Researcher: How does a small binder grip a site where greasy helical side chains, which favor burial, lie beside arginines, which favor polar partners? The target is a DUF4281 domain-containing protein from Actinomycetota.

Its sequence is: MENVSTEAPTWKPMSDTERTAFSVLSATTAPVWLAMIVAPRSRLTAALVRWSTPLSFGLGAAYVGFLGASAVRGASEGEGLPRFDDPDALRAGLSTPTAFLAGWTHYLVFDLLVGRTIHEYALSRGRTARISLLLTWWAGPAGVTLHLLDRLRRRERSG

The starting minibinder, 68 residues long, is: DDEDDEERDAELTGELVALTIYLGPNEDDDIDPEEREEFIAAALEIAEDTKNPNIAIFAGLLAAIAAD

Predicted structure:
């Protein structure tokens, strides 16, 4: 069985419902990010940050739903669960609409929680972290790195 | 040409990342006012030069934060 397919993976287009889910999920976190970046000390921002807790629970539930739907669809099509030790199989599995939505939701939840952590840490120190938050919102790990570098620089100056 | 646009977007993204990495650690510190104005101008130039709305929004927000 050495006939490896050379065809590119076929992308199934998202249904209208799946496109709507993507848009709604993405839109729900944006106000929290904008508030933390534009007006970190305002009462509205504090309220939105508190609201991000139930939002994160909702996104977590959506993630589990998308993951479950992806698993059921894979089983009904005669496919086993993705092999975690086979990156090509894993990549192909993640390209399906429901698995993609699970991955997207996963990113939104963890990115927001990290952003919230950065925001609250800065406020506890009497500061803001607006540029780190901007970078975290658009490029998660890069923003975390910037935040950590800023913390190291400040310790060096105060030490 | 789409390839030229993608290459330009990558170039502008790289410049934007470099500005962000420099400004982030110095956000609340005293930096040379002339240097701050240079970074603000660079970010605004990126926002005006790009056809990519995501790059424009990021650059505009960065400039606004630095100017505040």
């Amino acid at each position: 069985m050495e006939n490896v397919s050379t065809e590119a993976p076929t992308w199934k287009p998202m249904s209208d419902t799946e496109r709507t889910a993507f848009s709604v999920l993405s839109a729900t976190t944006a106000p929290v990010w904008l508030a933390m970046i534009v007006a970190p000390r305002s009462r509205l921002t504090a309220a939105l940050v508190r609201w991000s807790t139930p939002l994160s629970f909702g996104l977590g539930a959506a993630y589990v739903g998308f993951l479950g739907a992806s698993a059921v669809r894979g089983a009904s099509e005669g496919e086993g669960l993705p092999r975690f030790d086979d990156p090509d199989a894993l990549r192909a599995g993640l390209s399906t609409p429901t698995a993609f939505l699970a991955g997207w939701t996963h990113y939104l939840v963890f990115d927001l929680l990290v952003g919230r952590t950065i925001h609250e840490y800065a406020l506890s120190r009497g500061r803001t972290a607006r540029i780190s938050l901007l970078l975290t919102w658009w490029a998660g790990p890069a923003g975390v790195t910037l935040h950590l570098l800023d913390r190291l620089r400040r310790r060096e100056r105060s030490g | 040409d789409d390839e030229d646009d993608e290459e330009r977007d990558a170039e502008l993204t790289g410049e934007l990342v470099a500005l962000t990495i420099y400004l982030g650690p110095n956000e609340d510190d005293d930096i040379d006012p002339e240097e701050r104005e240079e970074f603000i101008a660079a970010a605004l130039e990126i926002a005006e030069d790009t056809k990519n709305p995501n790059i424009a929004i990021f650059a505009g927000l960065l400039a606004a934060i630095a100017a505040d």

Modeller: Every structure and outcome here is computed, and a change in binding means a change in how a model rates the predicted interface. Each design mutates the binder and is compared with the incumbent, the best so far.

Researcher: Tell me whether the design with valine in place of Ile65 gains or loses affinity.

Modeller: Neither; predicted affinity is about the same, so the incumbent stays. In the binder's third helix, Ile65 lies against the target's Ile37, Arg130 and Ile131. The shorter valine no longer reaches Ile37. The pose also shifts, and the binder's Glu27 loses its hydrogen bonds to the target backbone while Pro25 slips off the target's Arg153, all at little apparent cost.

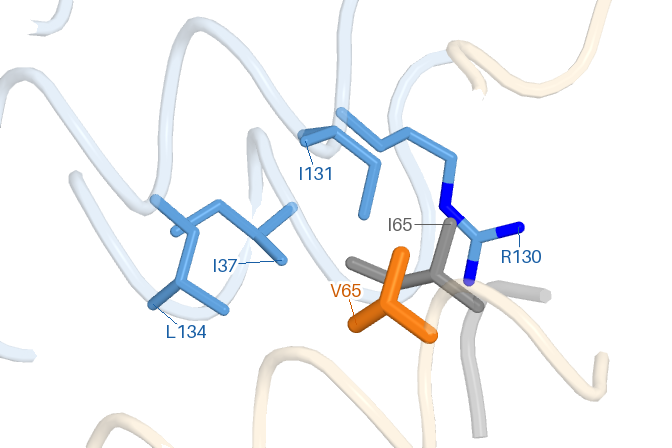
Valine in place of Ile65 near target Ile37, Arg130, Ile131 and Leu134, with the old side chain gray, the new one orange and target residues blue. Throughout, dashed lines are the polar contacts of just the one model drawn; the text counts only contacts that most of the models share.

Researcher: What's the binding verdict on glutamate in place of Pro25 together with tryptophan in place of Ile65?

Modeller: Unfavorable: weaker predicted binding. Pro25, in the first helix, originally touches the target's Leu146 and Arg153, but this design has no reliable placement. Charge near that leucine or bulk at position 65 could be responsible; the pair can't separate them.

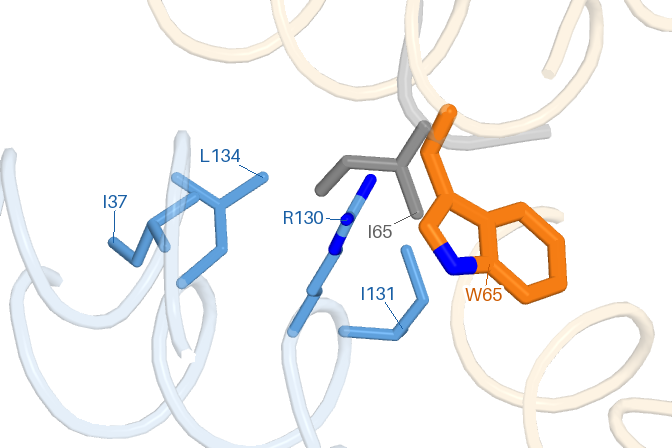
Tryptophan in place of Ile65, with target Ile37, Arg130, Ile131 and Leu134.

Researcher: Does aspartate in place of Ile57 enhance binding?

Modeller: No, modelled binding is essentially unaltered, and isoleucine stays. Both residues rest against the target's Trp138 from the third helix. Tolerance of a charge suggests that this contact is partly exposed to water.

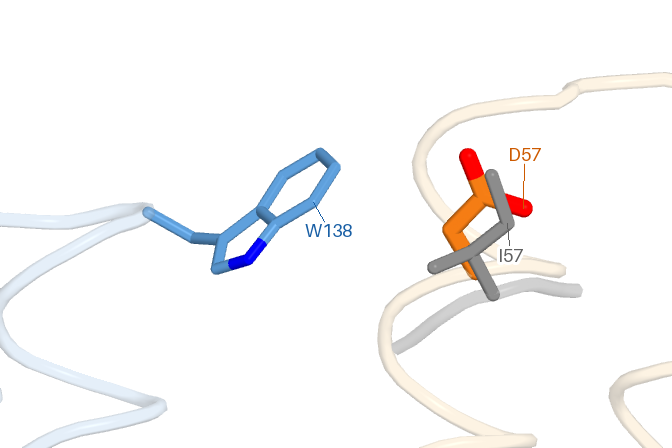
Aspartate in place of Ile57, with target Trp138.

Researcher: Tell me whether asparagine in place of Asp28, with glutamate in place of Asp29, gains or loses affinity.

Modeller: It gains predicted affinity and becomes the incumbent. These loop aspartates formed salt bridges with the target's Arg154 and Arg153, respectively. Now the longer Glu29 takes over Arg154, while neutral Asn28 leans on the target's Arg127 and hydrogen-bonds to the Thr128 backbone. The binder's Glu27 adds contacts with target Thr128 and Ala129, though Pro25 no longer rests against Arg153. The loop seems better seated, but neither mutation can be credited alone.

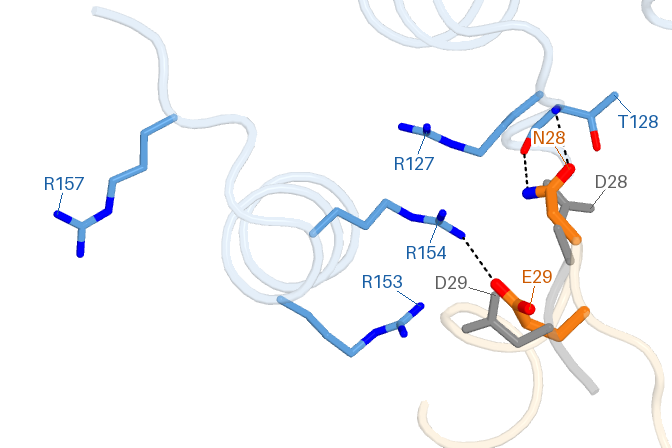
Asparagine and glutamate in place of Asp28 and Asp29, with target Arg127, Thr128, Arg153, Arg154 and Arg157.

Researcher: What's the binding verdict on phenylalanine in place of Glu27?

Modeller: Unfavorable: binding is predicted to weaken. This loop glutamate hydrogen-bonds to the target's Thr128 and to the backbone of Arg130 and Ile131. Phenylalanine has no oxygens to accept those bonds and finds no lasting contact. The binder's Asn28 also lets go, and Glu29 switches from target Arg154 to Arg153, suggesting that Glu27 positions the whole loop.

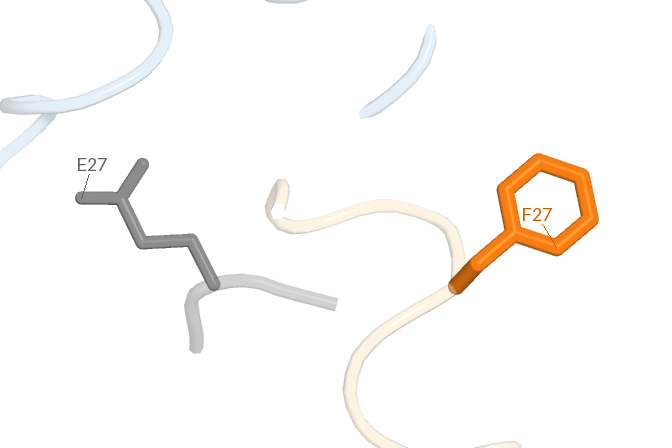
Phenylalanine in place of Glu27, with the old binder laid onto the new pose and no target residue close enough to draw.

Researcher: Does histidine in place of Glu27 enhance binding?

Modeller: No, it greatly reduces predicted binding, and the model cannot place the binder with confidence. Polarity alone seems insufficient. A carboxylate suits the exposed backbone NH groups at the start of a target helix, and neither ring tried here appears able to replace it.

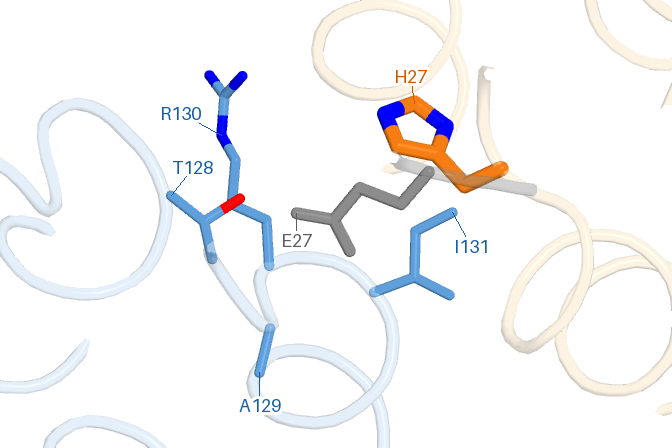
Histidine in place of Glu27, with target Thr128, Ala129, Arg130 and Ile131.

Researcher: Tell me whether phenylalanine in place of Ile65 gains or loses affinity.

Modeller: It loses a great deal of predicted affinity, and no dependable pose emerges. Since valine is tolerated, the space among the target's Ile37, Arg130 and Ile131 probably suits a compact branched side chain better than a rigid ring.

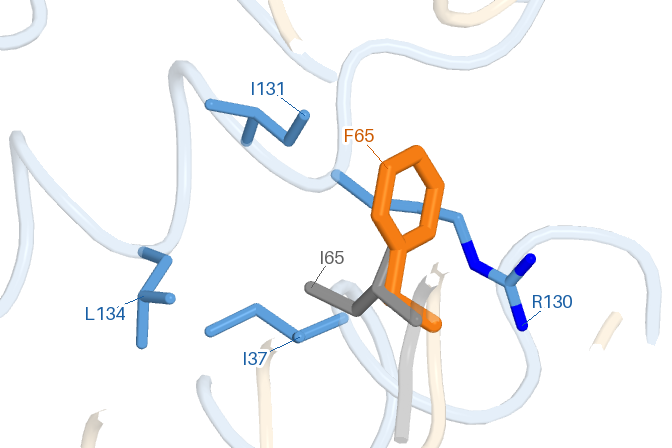
Phenylalanine in place of Ile65, with target Ile37, Arg130, Ile131 and Leu134.

Researcher: What's the binding verdict on histidine in place of Leu23?

Modeller: Unfavorable: weaker computed binding. Leu23, in the first helix, only grazes the target's Ile131, and histidine makes no persistent contact. The binder's Glu27 stops resting against target Thr128, while Pro25 regains Arg153. These small changes don't fully explain the loss.

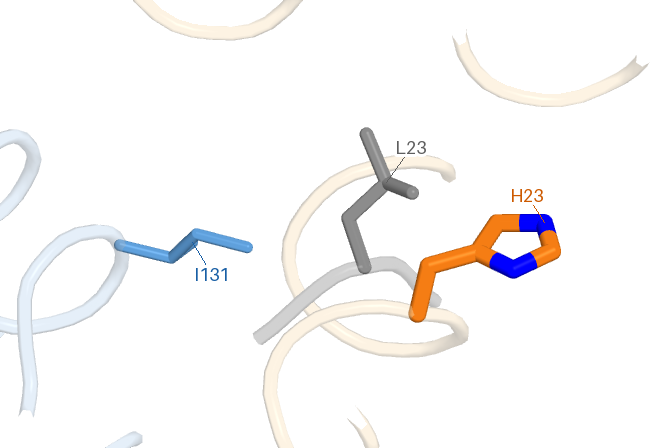
Histidine in place of Leu23, with target Ile131.

Researcher: Does valine in place of Thr20, with tyrosine in place of Leu23, enhance binding?

Modeller: No, it reduces modelled binding. In the first helix, Thr20 touches the target's Ile131 and Leu135, whereas valine keeps only Ile131. Tyrosine meets Ile131 more fully than leucine did, but the binder's Glu27 again eases away from target Thr128. Either mutation could be responsible.

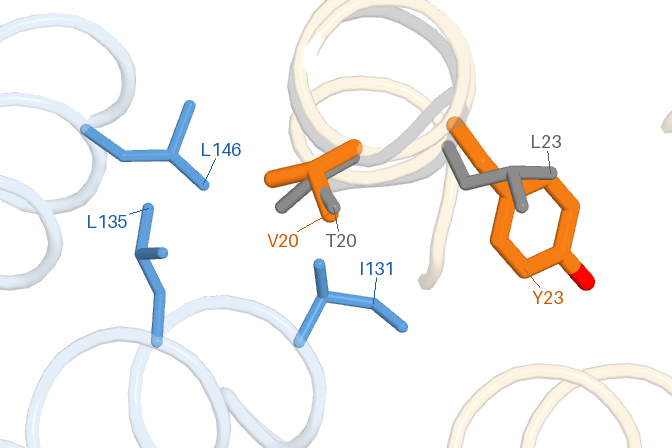
Valine and tyrosine in place of Thr20 and Leu23, with target Ile131, Leu135 and Leu146.

Researcher: Tell me whether tyrosine in place of Phe58 gains or loses affinity.

Modeller: It gains predicted affinity, and Tyr58 joins the incumbent. Both rings sit in the third helix against the target's Leu134, Leu135 and Trp138, a patch well suited to a broad aromatic face. The added hydroxyl shows no new hydrogen bond, so the contacts leave the gain unexplained.

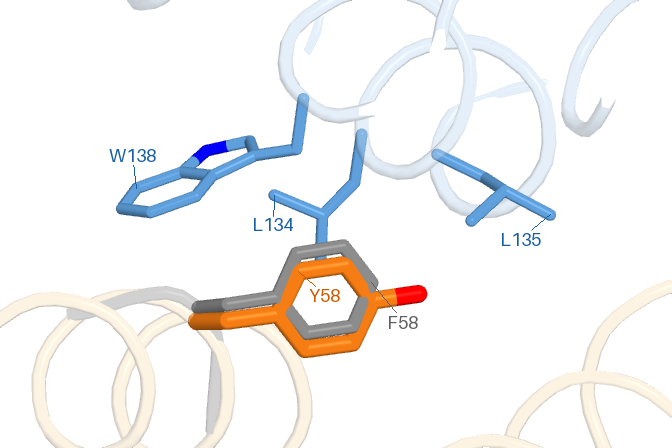
Tyrosine in place of Phe58, with target Leu134, Leu135 and Trp138.

Researcher: What's the binding verdict on leucine in place of Pro25?

Modeller: Favorable: much stronger predicted binding, making this the incumbent. By this stage, Pro25 offers only a backbone hydrogen bond to the target's Arg153. Leucine keeps that bond and reaches the target's Leu146 and Asp150. Its longer hydrocarbon side chain plausibly covers surface that proline left open.

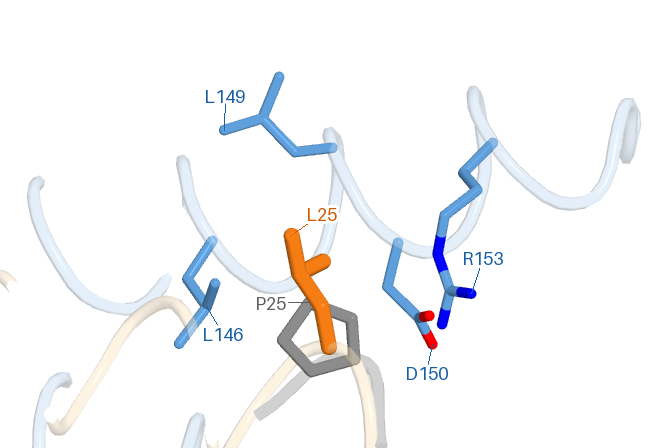
Leucine in place of Pro25, with target Leu146, Leu149, Asp150 and Arg153.

Researcher: Does valine in place of Ile55 enhance binding?

Modeller: No, predicted binding hardly changes, and the incumbent stands. Neither residue has a regular contact with the target from this third-helix position, so removing a methyl group probably matters little.

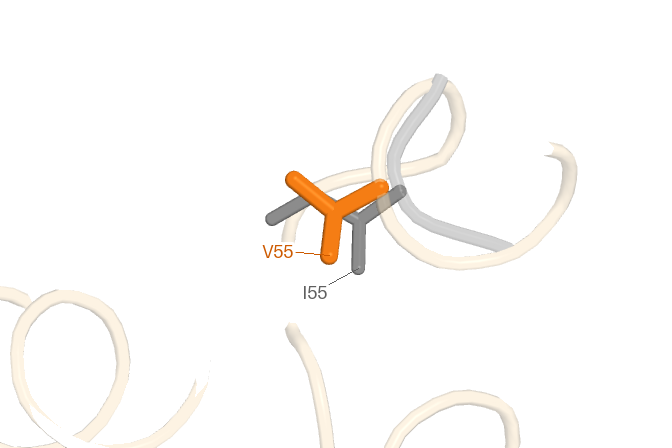
Valine in place of Ile55, with no target residue close enough to draw.

Researcher: Tell me whether phenylalanine in place of Leu62 gains or loses affinity.

Modeller: It loses predicted affinity heavily. Leu62, in the third helix, touches the target's Ile131 and Leu134, and phenylalanine keeps only Ile131. The binder's Leu23 and Leu25 pick up contacts with target Ile131 and Leu149, respectively, without compensating. The ring may be too bulky for the helices to settle together.

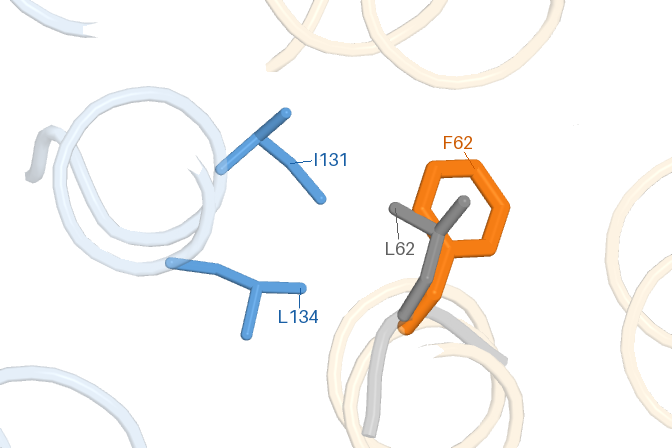
Phenylalanine in place of Leu62, with target Ile131 and Leu134.

Researcher: What's the binding verdict on phenylalanine in place of Ile65 in the present incumbent?

Modeller: Unfavorable: again, far weaker predicted binding. Here isoleucine touches the target's Ile37, Arg130, Ile131 and Leu134. The ring keeps Ile37 and Leu134 and adds Val38, but abandons Arg130 and Ile131. It seems unable to fit where isoleucine sits.

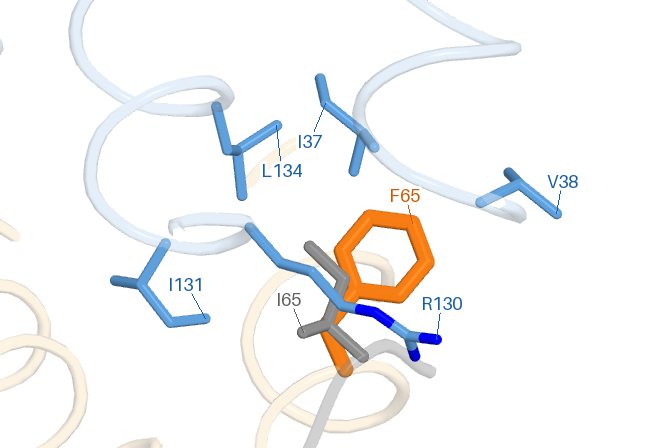
Phenylalanine in place of Ile65, with target Ile37, Val38, Arg130, Ile131 and Leu134.

Researcher: Does glutamine in place of Leu61 enhance binding?

Modeller: Yes, it enhances predicted binding and is carried forward. Glutamine preserves this third-helix position's contact with the target's Leu134 and adds a hydrogen bond to Trp138, whose ring NH can donate to an amide oxygen. That bond plausibly outweighs the accompanying loss of contact between the binder's Leu62 and target Leu134.

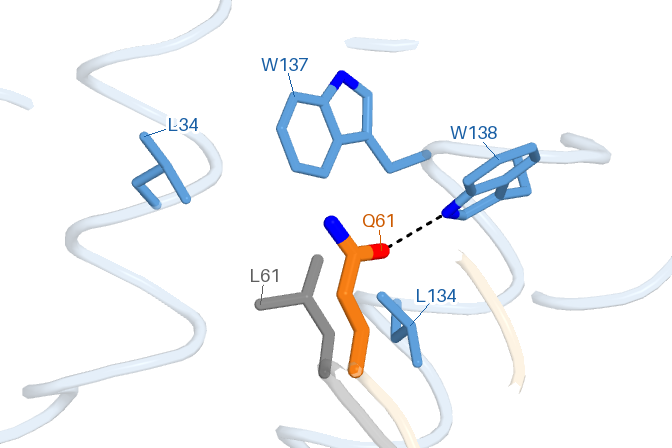
Glutamine in place of Leu61, with target Leu34, Leu134, Trp137 and Trp138.

Researcher: Tell me whether phenylalanine in place of Leu23, with alanine in place of Gly24, gains or loses affinity.

Modeller: It loses predicted affinity. Both first-helix positions make fuller contact, phenylalanine with the target's Ile131 and alanine with Ile131 and Leu146. However, the binder's Leu25 loses target Leu146, Tyr58 loses Leu135, and Glu29 trades Arg153 for Arg157. The combined bulk may displace more useful contacts.

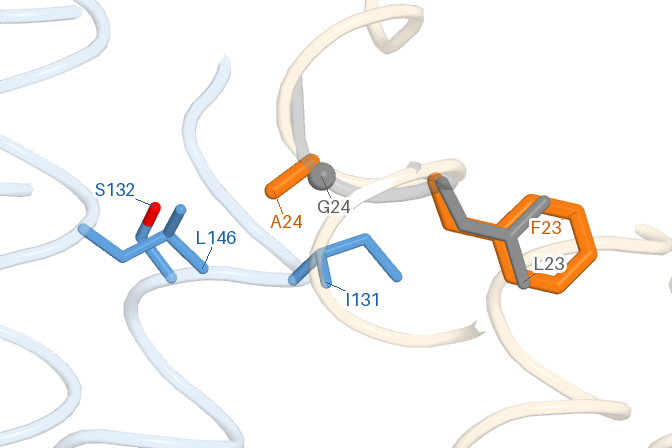
Phenylalanine and alanine in place of Leu23 and Gly24, with target Ile131, Ser132 and Leu146.

Researcher: What's the binding verdict on arginine in place of Gln61?

Modeller: Unfavorable: weaker modelled binding. Arginine lies along the target's Leu134 and Trp137, but the hydrogen bond to Trp138 disappears. The binder's Ile57 and Asp68 also lose close contact with target Trp138 and Arg130, respectively. Like leucine, arginine has no side-chain acceptor, which may explain why glutamine outperforms both.

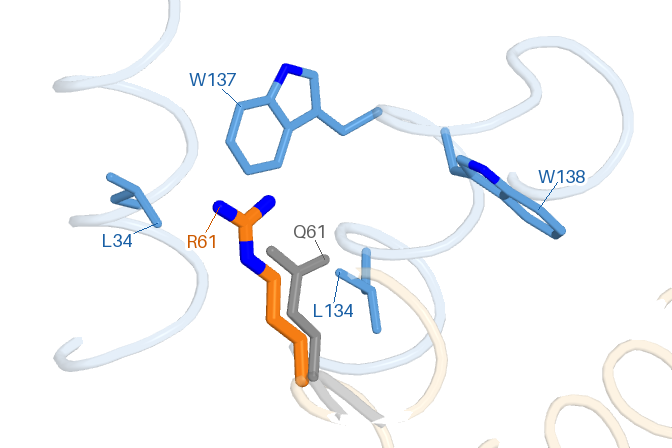
Arginine in place of Gln61, with target Leu34, Leu134, Trp137 and Trp138.

Researcher: Does asparagine in place of Asp68 enhance binding?

Modeller: No, predicted binding is about unchanged, so aspartate stays. At the binder's C-terminus it forms a salt bridge with the target's Arg130, which asparagine merely brushes. An exposed ion pair like this probably contributes little, because water competes for both charges.

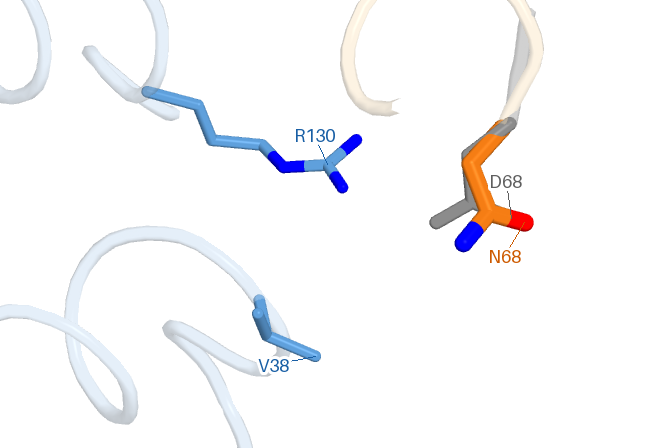
Asparagine in place of Asp68, with target Val38 and Arg130.

Researcher: Which design is best overall?

Modeller: The one carrying Leu25, Asn28, Glu29, Tyr58 and Gln61. It has a confidently modelled interface and is predicted to bind far better than the start.

Its sequence is: DDEDDEERDAELTGELVALTIYLGLNENEDIDPEEREEFIAAALEIAEDTKNPNIAIYAGQLAAIAAD

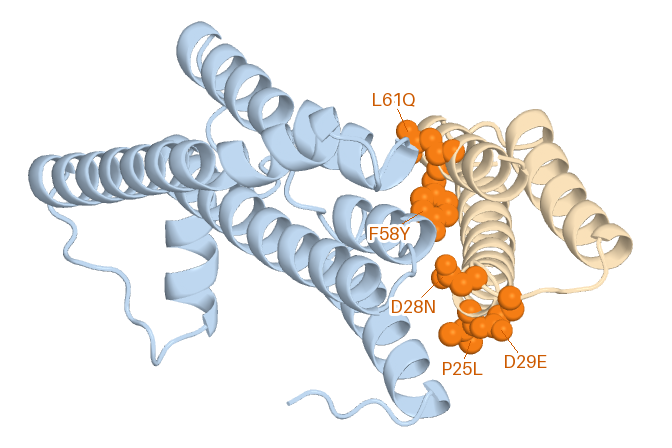
The final complex, with the target pale blue, the binder pale orange and side chains that differ from the start as orange spheres.

Researcher: What does this target want from a binder?

Modeller: The predictions favor fitted hydrophobic side chains bordered by well-placed hydrogen-bonding groups. On the binder, that means leucine at 25 against the target's Leu146 region, tyrosine at 58 over Leu134, Leu135 and Trp138, and aliphatic residues at 62 and 65 beside Ile131. The polar anchors are the binder's Glu27, bonded to the backbone of target Arg130 and Ile131, and Gln61, bonded to target Trp138. Asn28 and Glu29 are favored as a pair, the first engaging the target's loop and the second its Arg153 and Arg154.

Binder positions 55, 57 and 68 tolerate the changes tried. The predictions argue against rings at 27, 62 and 65 and arginine at 61, and every design with a ring at 23 also fares worse. Added bulk appears useful only where it leaves the neighboring anchors seated.